Target, an actinomycete single-stranded DNA-binding protein: MAQGEVNVTIVGNLVADPELRFTPNGVAVTSFRVASTSKKYDSRSNQWVDGDAVFLQCNIWHQAAENVAESLTKGMRVIVTGRLRQRSYETREGEKCTVMELEADEVGPSLRYASASVMRNERNSGGNGVGSQPSTGGFGGQVSQPQSGGQSQGSDGWNNPAPLGDDNPPW

Starting nanobody: QLQLVESGGGLVQAGGSLRLSCTASGSYISQGWFRQGPGKEREFVAYINTMTMYGYYADSVKGRFTISRDNAKNTLYLQMNSLKSEDTAVYYCAASDNEGFSLIVWGKGTRVTVSS

Backbone model:
Amino acid sequence: MAQGEVNVTIVGNLVADPELRFTPNGVAVTSFRVASTSKKYDSRSNQWVDGDAVFLQCNIWHQAAENVAESLTKGMRVIVTGRLRQRSYETREGEKCTVMELEADEVGPSLRYASASVMRNERNSGGNGVGSQPSTGGFGGQVSQPQSGGQSQGSDGWNNPAPLGDDNPPW
Amino acid sequence: QLQLVESGGGLVQAGGSLRLSCTASGSYISQGWFRQGPGKEREFVAYINTMTMYGYYADSVKGRFTISRDNAKNTLYLQMNSLKSEDTAVYYCAASDNEGFSLIVWGKGTRVTVSS
């Protein structure tokens, strides 16, 4: 954990489909927005009702960006963990604005009300342990981090890539 | 020499259509379109997942542009409809040596000019 990081977990629903984009240099990033609704006690009805919602803009980078864009859709309940970042800027009118964003480390569907099927990222277009190795390992290893998703096609059922965000933006 | 060859650019009136194509040679897989307008930074336009054939688009082109691919010919297409003057740019094809998320090779570009 780097000093001064604010680690956050939010559980909520996607307000729109995630949007996959690429930087001018070809780095993948997916943006999505999560709405998390609190509960409030309503003394008039003697019940818990929905309170205010918290909306949090999230970004996830590299291979996980495409996985999120392919796997998650508007309305799905998700669990997101990452590092919270606050940016401040001034509008042309001189107004100070503060934007809170989550640089996501992990994203998954919530299974509280649903089930899921999960597919490994292994591309069997000639097989990596059998042929297409550079794409799987090269992406992770190319982007300034030693963590590539490993080459171990079939070696452990799940090729669990390290969560090191190779092109994670420096905070 | 391995390369990406774009074609299909040209001059078109606003409201018109163009279809761009990009054929990749060697082991590269053409998957993305970017563009650079006059005095602007290069920007993402569209990307296709070659396994699912699902396309992703910049907000400015959603509903007007369609990305597609002929895997047998290793040819990437961009169908551009309802063109606007803001779409005037040099359009670049981008490719990976693997699927997904590292676009590492760029074409020389094809110019699209949309006149009002």
């Amino acid at each position: 954990m780097a000093q001064g990081e604010v680690n956050v977990t939010i559980v909520g629903n996607l307000v729109a489909d995630p949007e996959l984009r690429f930087t001018p240099n070809g780095v993948a990033v997916t943006s999505f927005r999560v709405a998390s609704t609190s509960k409030k006690y309503d003394s008039r009805s003697n019940q818990w009702v929905d309170g205010d919602a918290v909306f949090l803009q999230c970004n996830i980078w590299h291979q996980a960006a495409e996985n999120v864009a392919e796997s998650l859709t508007k309305g799905m309940r998700v669990i997101v963990t990452g590092r919270l970042r606050q940016r401040s800027y001034e509008t042309r009118e001189g107004e100070k604005c503060t934007v809170m964003e989550l640089e996501a480390d992990e994203v998954g569907p919530s299974l509280r009300y649903a089930s899921a099927s999960v597919m490994r990222n292994e591309r069997n277009s000639g097989g990596n342990g059998v042929g297409s190795q550079p794409s799987t390992g090269g992406f992770g290893g190319q982007v300034s981090q030693p963590q590539s998703g490993g080459q171990s096609q079939g070696s452990d059922g799940w090729n669990n890539p390290a969560p090191l965000g190779d092109d994670n933006p420096p905070w | 020499q391995l390369q990406l060859v774009e074609s299909g650019g040209g001059l078109v009136q606003a409201g018109g259509s163009l279809r761009l194509s990009c054929t990749a040679s060697g082991s590269y897989i053409s998957q993305g379109w970017f563009r650079q307008g006059p005095g602007k930074e290069r920007e993402f336009v569209a990307y296709i997942n070659t396994m699912t054939m699902y396309g992703y688009y910049a907000d400015s082109v959603k509903g007007r542009f369609t990305i597609s691919r002929d895997n047998a010919k290793n040819t990437l297409y961009l169908q551009m409809n309802s063109l606007k003057s803001e779409d005037t740019a040099v359009y670049y094809c981008a490719a990976s040596d693997n699927e997904g998320f590292s676009l590492i090779v760029w074409g020389k570009g094809t110019r699209v000019t949309v006149s009002s």

Residues are numbered sequentially along each chain, not by an antibody scheme. All structures and binding outcomes were computed rather than measured.

The site had two main parts. Target residues 19–28 formed strands and a connecting loop that presented the hydrophobic Leu20 and Phe22, while a helix presented Gln63, Ala69 and the acidic Glu66 and Glu70. Binder Phe34, Phe44 and Leu103 gathered around Phe22. Binder Tyr47 and Tyr56 spanned both parts, lying against Leu20 and hydrogen-bonding to Glu66 and Glu70, respectively.

## Variant 1

The first swaps were Asn98→Pro + Phe101→Leu. Binder Asn98 had no stable contact, and Phe101 rested against target Gln63. The resulting nanobody was predicted to bind more tightly than the start and became the working design.

The pose shifted, with Leu101 only grazing Gln63 and Pro98 making no lasting contact. Proline may have stiffened the binder loop, but the contacts did not explain the gain.

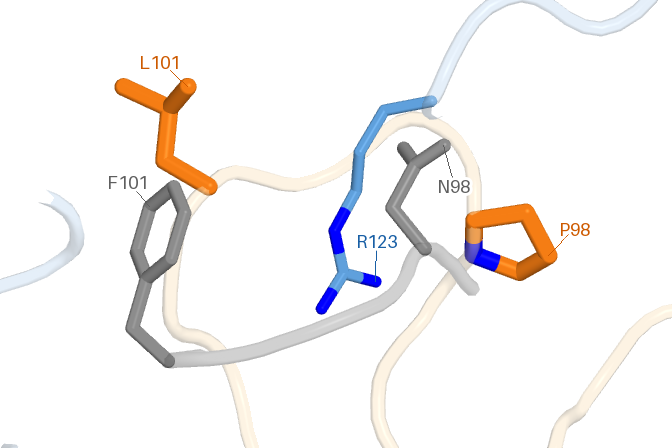
Asn98→Pro + Phe101→Leu near target Arg123, with old side chains gray, new ones orange and target residues blue. Throughout, dashed lines are the polar contacts of just the one model drawn; the text follows the consensus of the predictions, so the two can differ.

## Variant 2

This variant combined Tyr47→Val + Tyr54→His + Tyr56→Met + Ser96→Glu. Binder Tyr47 and Tyr56 bridged strand and helix, Tyr54 brushed target Glu70, and Ser96 had no regular partner. With these swaps, the binder ended up far weaker in prediction.

No reliable pose emerged. Losing the bridging rings and their hydrogen bonds was a plausible cause, as was adding negative charge against an acidic site.

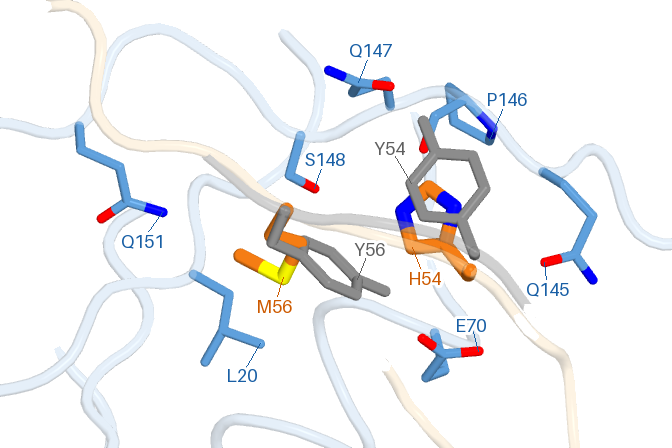
Tyr56→Met + Tyr54→His overlaid on the earlier pose, with target Leu20 and Glu70.

## Variant 3

In Tyr54→Gly + Gly55→Ala + Tyr56→Arg + Ile104→Pro, the main contacts at stake were those of binder Tyr56 with target Leu20, Ala69 and Glu70. Tyr54 only skimmed Glu70, and the others had no stable contact. The computed verdict was an impaired binder.

The nanobody could not be placed with confidence. Arginine may have replaced the ring's packing poorly, or the other swaps may have disturbed the backbone.

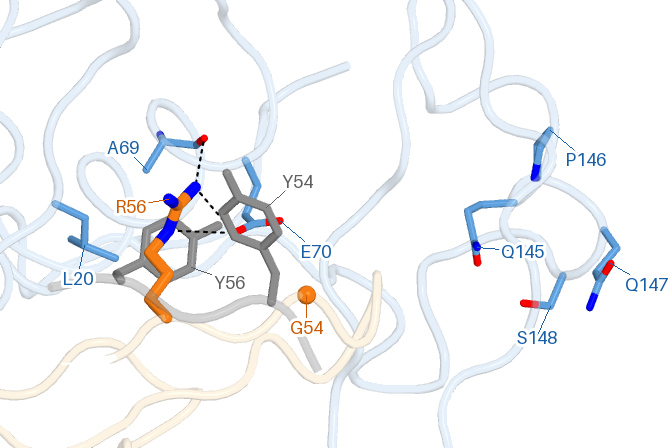
Tyr56→Arg + Tyr54→Gly beside target Leu20, Ala69 and Glu70.

## Variant 4

Leu103→Asn changed a binder residue that had touched target Phe22 and Gly26 at the start but had no steady contact in the working design. Predicted binding strength shrank sharply.

The pose was uncertain, and no lost contact accounted for the result. Leucine may have supported the hydrophobic cluster around Phe22 in a way that polar asparagine could not.

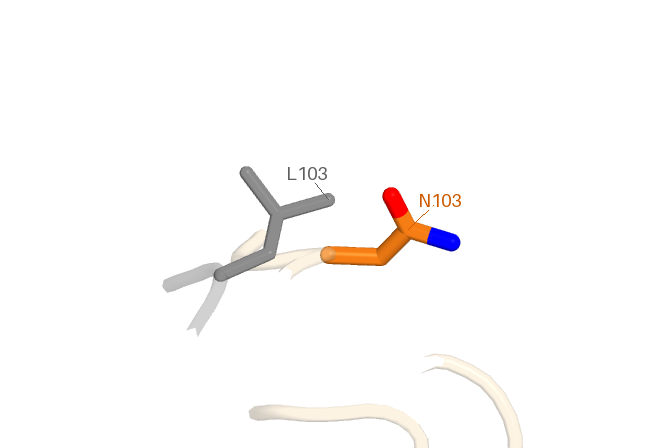
Leu103→Asn overlaid on the earlier pose, with no target residue near enough to draw.

## Variant 5

Thr52→Pro + Tyr56→Val was evaluated next. Both original residues hydrogen-bonded to target Glu70, and Tyr56 also lay against Leu20 and Ala69. The result was modelled as a far looser binder than the working design.

No dependable pose was found. Neither new side chain can donate a hydrogen bond, so Glu70 probably lost its partners.

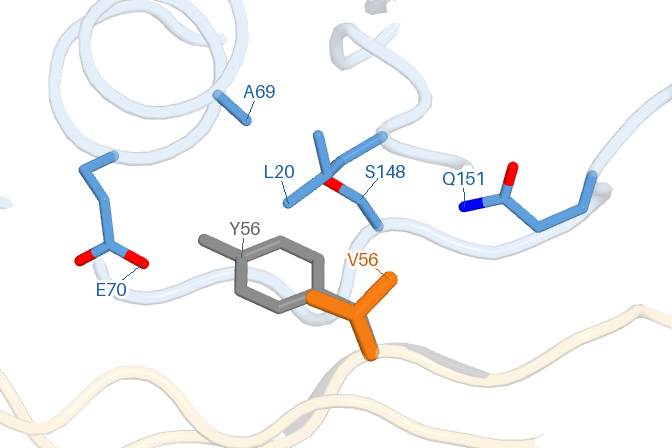
Tyr56→Val overlaid on the earlier pose, with target Leu20, Ala69 and Glu70.

## Variant 6

The swaps were Asn49→Asp + Gly100→Leu. Binder Asn49 hydrogen-bonded to target Glu66 and touched Glu70, whereas Gly100 had no consistent contact. With both swapped in, the binder was expected to be much weaker.

Its placement was unresolved. Aspartate would put a negative charge beside both glutamates, making repulsion a likely cause, although Leu100 may have contributed.

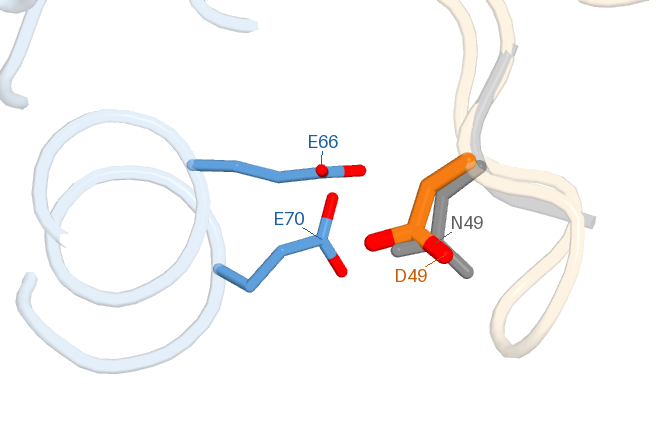
Asn49→Asp overlaid on the earlier pose, with target Glu66 and Glu70.

## Variant 7

Tyr54→Lys replaced a binder ring that scarcely reached target Glu70. The predicted verdict was an improved binder, and the swap was carried forward.

In a shifted pose, Lys54 hydrogen-bonded to the backbone of target Ala69, and binder Thr52 gained packing against Glu70. A flexible, positive side chain probably suited the edge of this acidic helix better than a poorly engaged ring.

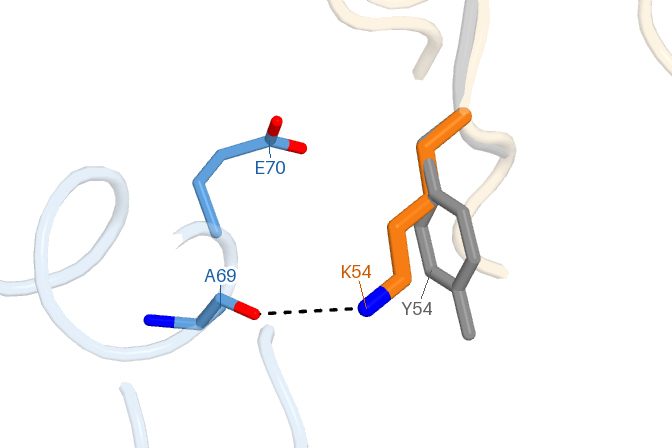
Tyr54→Lys near target Ala69 and Glu70, with the old binder overlaid on the new pose.

## Variant 8

This variant carried Met53→Gly + Gly55→Pro + Gly100→Asp + Ser102→Glu. Binder Ser102 lightly touched target Gly26, and the rest had no stable contacts. Computed binding strength fell steeply.

Glu102 met target His62, and the shifted binder gained packing on Gly26. However, binder Asn49 lost its hydrogen bond to Glu66, Phe44 left target Arg21, and Leu103 lost the Phe22 contact it had regained. These losses probably outweighed the gains.

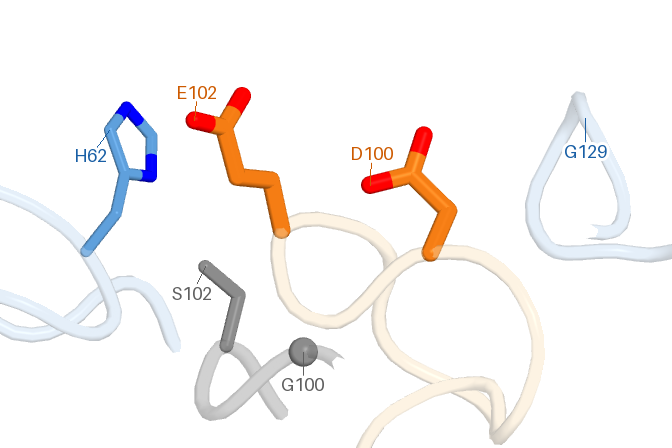
Ser102→Glu + Gly100→Asp in the new pose, with target His62 and Gly129.

## Variant 9

Under evaluation was Asn49→Arg + Glu99→Ala + Ser102→Asp + Ile104→Phe. Binder Asn49 engaged target Glu66 and Glu70, Ser102 grazed Gly26, and the others lacked regular partners. The resulting nanobody was predicted to bind more loosely than the working design.

Arg49 formed a salt bridge with Glu66 and hydrogen bonds to target Asn67 and Asn121, while Asp102 engaged target Val27, Ala28 and His62. The pose moved, and binder Lys54 lost its bond to Ala69. Accommodating the long arginine may have cost more than the new contacts returned.

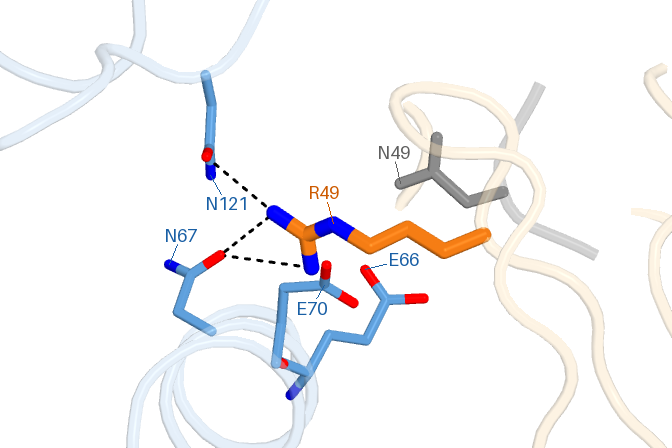
Asn49→Arg among target Glu66, Asn67, Glu70 and Asn121.

## Variant 10

The swaps were Met51→Arg + Thr52→Ser + Ser96→Lys + Ser102→Asp. Binder Thr52 packed and hydrogen-bonded with target Glu70, Ser102 brushed Gly26, and Met51 and Ser96 had no lasting contact. The binder ended up stronger in prediction and became the working design.

As the pose adjusted, Lys96 formed a salt bridge with target Glu66, and Ser52 kept the Glu70 hydrogen bond. Arg51 and Asp102 settled against target Met119 and Val27, respectively. Better charge complementarity was a plausible reason, but no swap was isolated.

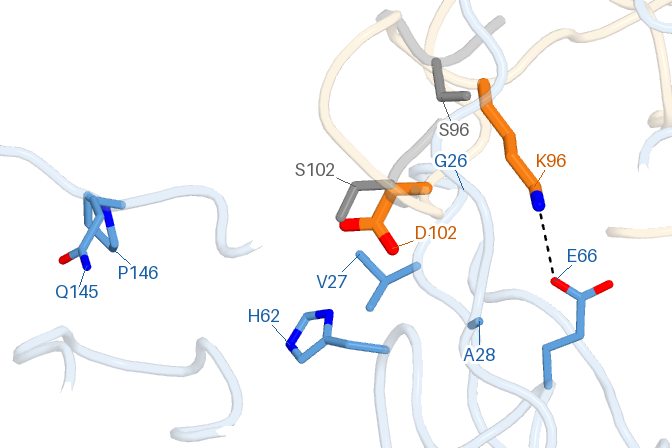
Ser102→Asp + Ser96→Lys with target Gly26, Val27, Ala28, His62 and Glu66.

## Variant 11

Next came Ser27→Thr + Asn49→Lys + Arg51→Tyr + Leu103→Gly. Binder Ser27 skimmed target Gly126, Asn49 engaged the helix glutamates, and Arg51 touched Met119. Leu103 lay against target Phe22 and shared a backbone hydrogen bond with Gly26. The modelled verdict was a severely impaired binder.

No pose was trustworthy. Removing the leucine side chain probably opened a gap beside Phe22, and lysine may have fitted position 49 poorly.

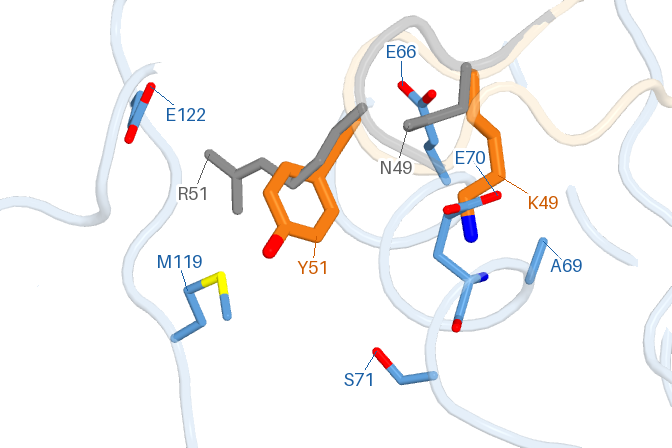
Asn49→Lys + Arg51→Tyr overlaid on the earlier pose, with target Glu66, Glu70, Met119 and Glu122.

## Variant 12

Ser30→Gly + Asn49→Arg altered a binder serine with no stable contact and the asparagine adjoining target Glu66 and Glu70. Predicted binding strength declined.

Arg49 formed salt bridges with both glutamates, but binder Tyr56 lost its hydrogen bond and packing with Glu70. Binder Arg51 also moved from target Met119 to Glu122. Arg49 appeared to compete with Tyr56 for Glu70.

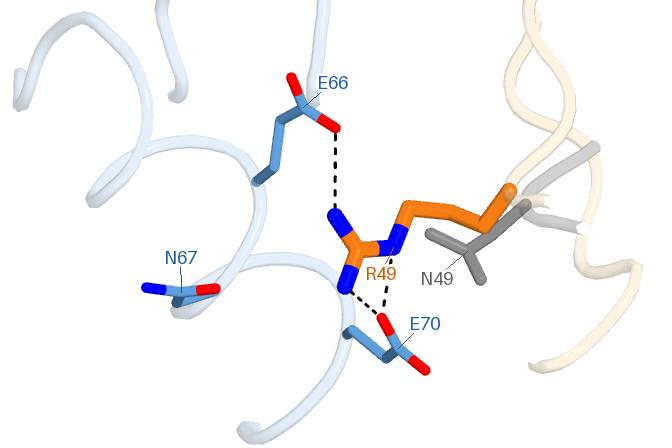
Asn49→Arg beside target Glu66, Asn67 and Glu70.

## Variant 13

Tyr47→Lys was evaluated alone. The binder tyrosine lay against target Leu20, Phe22 and Glu66, hydrogen-bonding to the last. The result was computed to be a far looser binder than the working design.

In an altered pose, Lys47 still touched Phe22 and formed a salt bridge with Glu66, but no longer packed against Leu20 or Glu66. Favorable charge apparently could not replace the ring's broad surface.

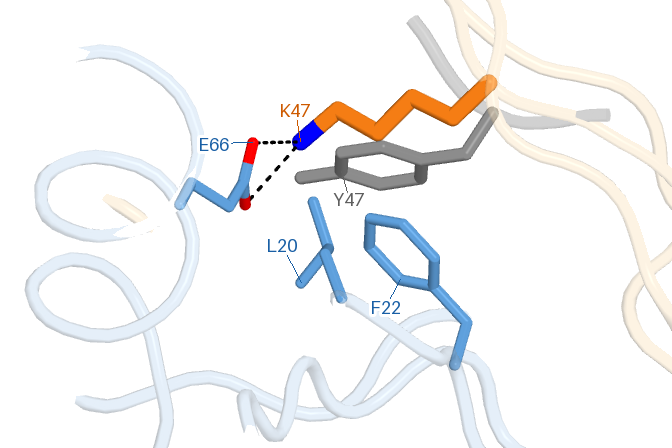
Tyr47→Lys with target Leu20, Phe22 and Glu66.

## Variant 14

This variant combined Asn49→Ile + Ser52→Tyr + Tyr56→Trp + Glu99→Arg. Binder Asn49 hydrogen-bonded to target Glu66, Ser52 to Glu70, and Tyr56 to Glu70 and the Ala69 backbone. Glu99 had no regular partner. With these swapped in, the binder ended up far weaker in the model.

Ile49, Tyr52 and Trp56 still touched the helix but made none of those hydrogen bonds. The pose shifted, Arg99 grazed target Ser125, and binder Asp102 gained bonds to target Ala28 and His62. Covering the glutamates while removing their polar partners was probably costly.

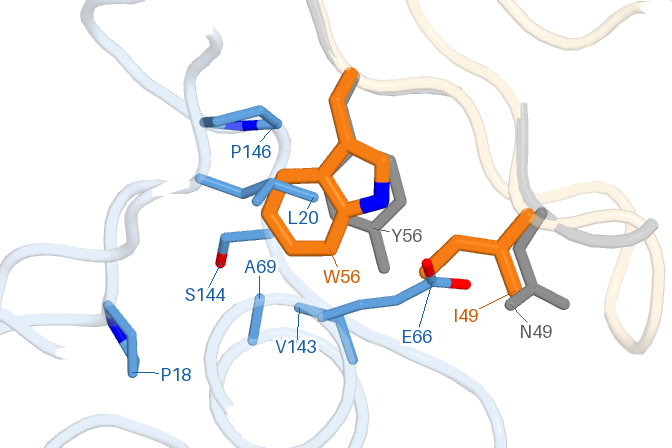
Tyr56→Trp + Asn49→Ile in the new pose, with target Leu20, Glu66 and Ala69.

## Variant 15

Asn49→Arg, on its own, replaced the binder amide that hydrogen-bonded to target Glu66 and rested against Glu70. Expected binding strength shrank relative to the working design.

The pose shifted, Arg49 paired with both glutamates, and binder Tyr56 again lost its hold on Glu70. Arginine was thus sufficient for this exchange, also seen in variant 12, supporting competition as the explanation.

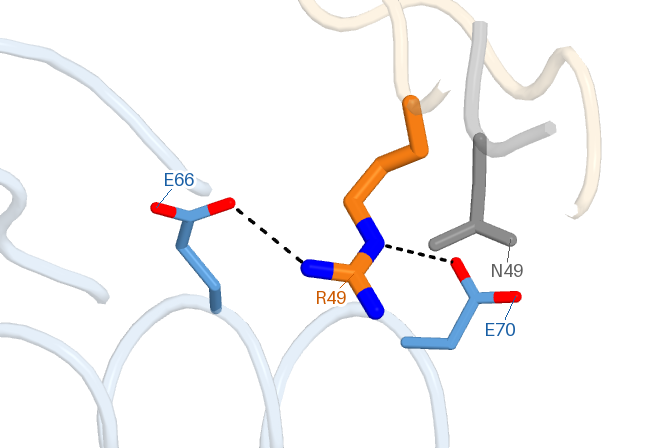
Asn49→Arg with target Glu66 and Glu70.

## Final design and target preferences

The best design was variant 10, carrying Met51→Arg + Thr52→Ser + Tyr54→Lys + Ser96→Lys + Asn98→Pro + Phe101→Leu + Ser102→Asp. It was predicted to bind far better than the start, with moderate confidence in the modelled interface.

Final sequence: QLQLVESGGGLVQAGGSLRLSCTASGSYISQGWFRQGPGKEREFVAYINTRSMKGYYADSVKGRFTISRDNAKNTLYLQMNSLKSEDTAVYYCAAKDPEGLDLIVWGKGTRVTVSS

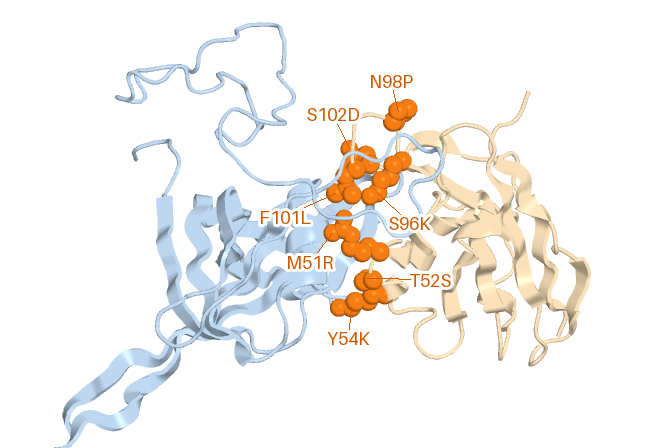
The final complex, with the target pale blue, the binder pale orange and side chains changed from the start as orange spheres.

The predictions favored a binder that covered target Leu20 and Phe22 with hydrophobic side chains while donating hydrogen bonds to Glu66 and Glu70. Binder Tyr47 and Tyr56 did both jobs, and Leu103 joined the untested Phe34 and Phe44 around Phe22. Single swaps supported keeping Tyr47, Asn49 and Leu103, whereas the case for Tyr56 and a small hydroxyl side chain at position 52 rested on contacts and combined swaps.

Positive charge was favored where it displaced little. Binder Lys54 helped on its own, although its Ala69 bond did not persist in the final model, and Arg51 and Lys96 arrived in a favorable group with Ser52 and Asp102. The predictions argued against charged or bulky residues at position 49, against removing the bridging tyrosines or Leu103, and against gaining a salt bridge at the expense of existing packing and hydrogen bonds.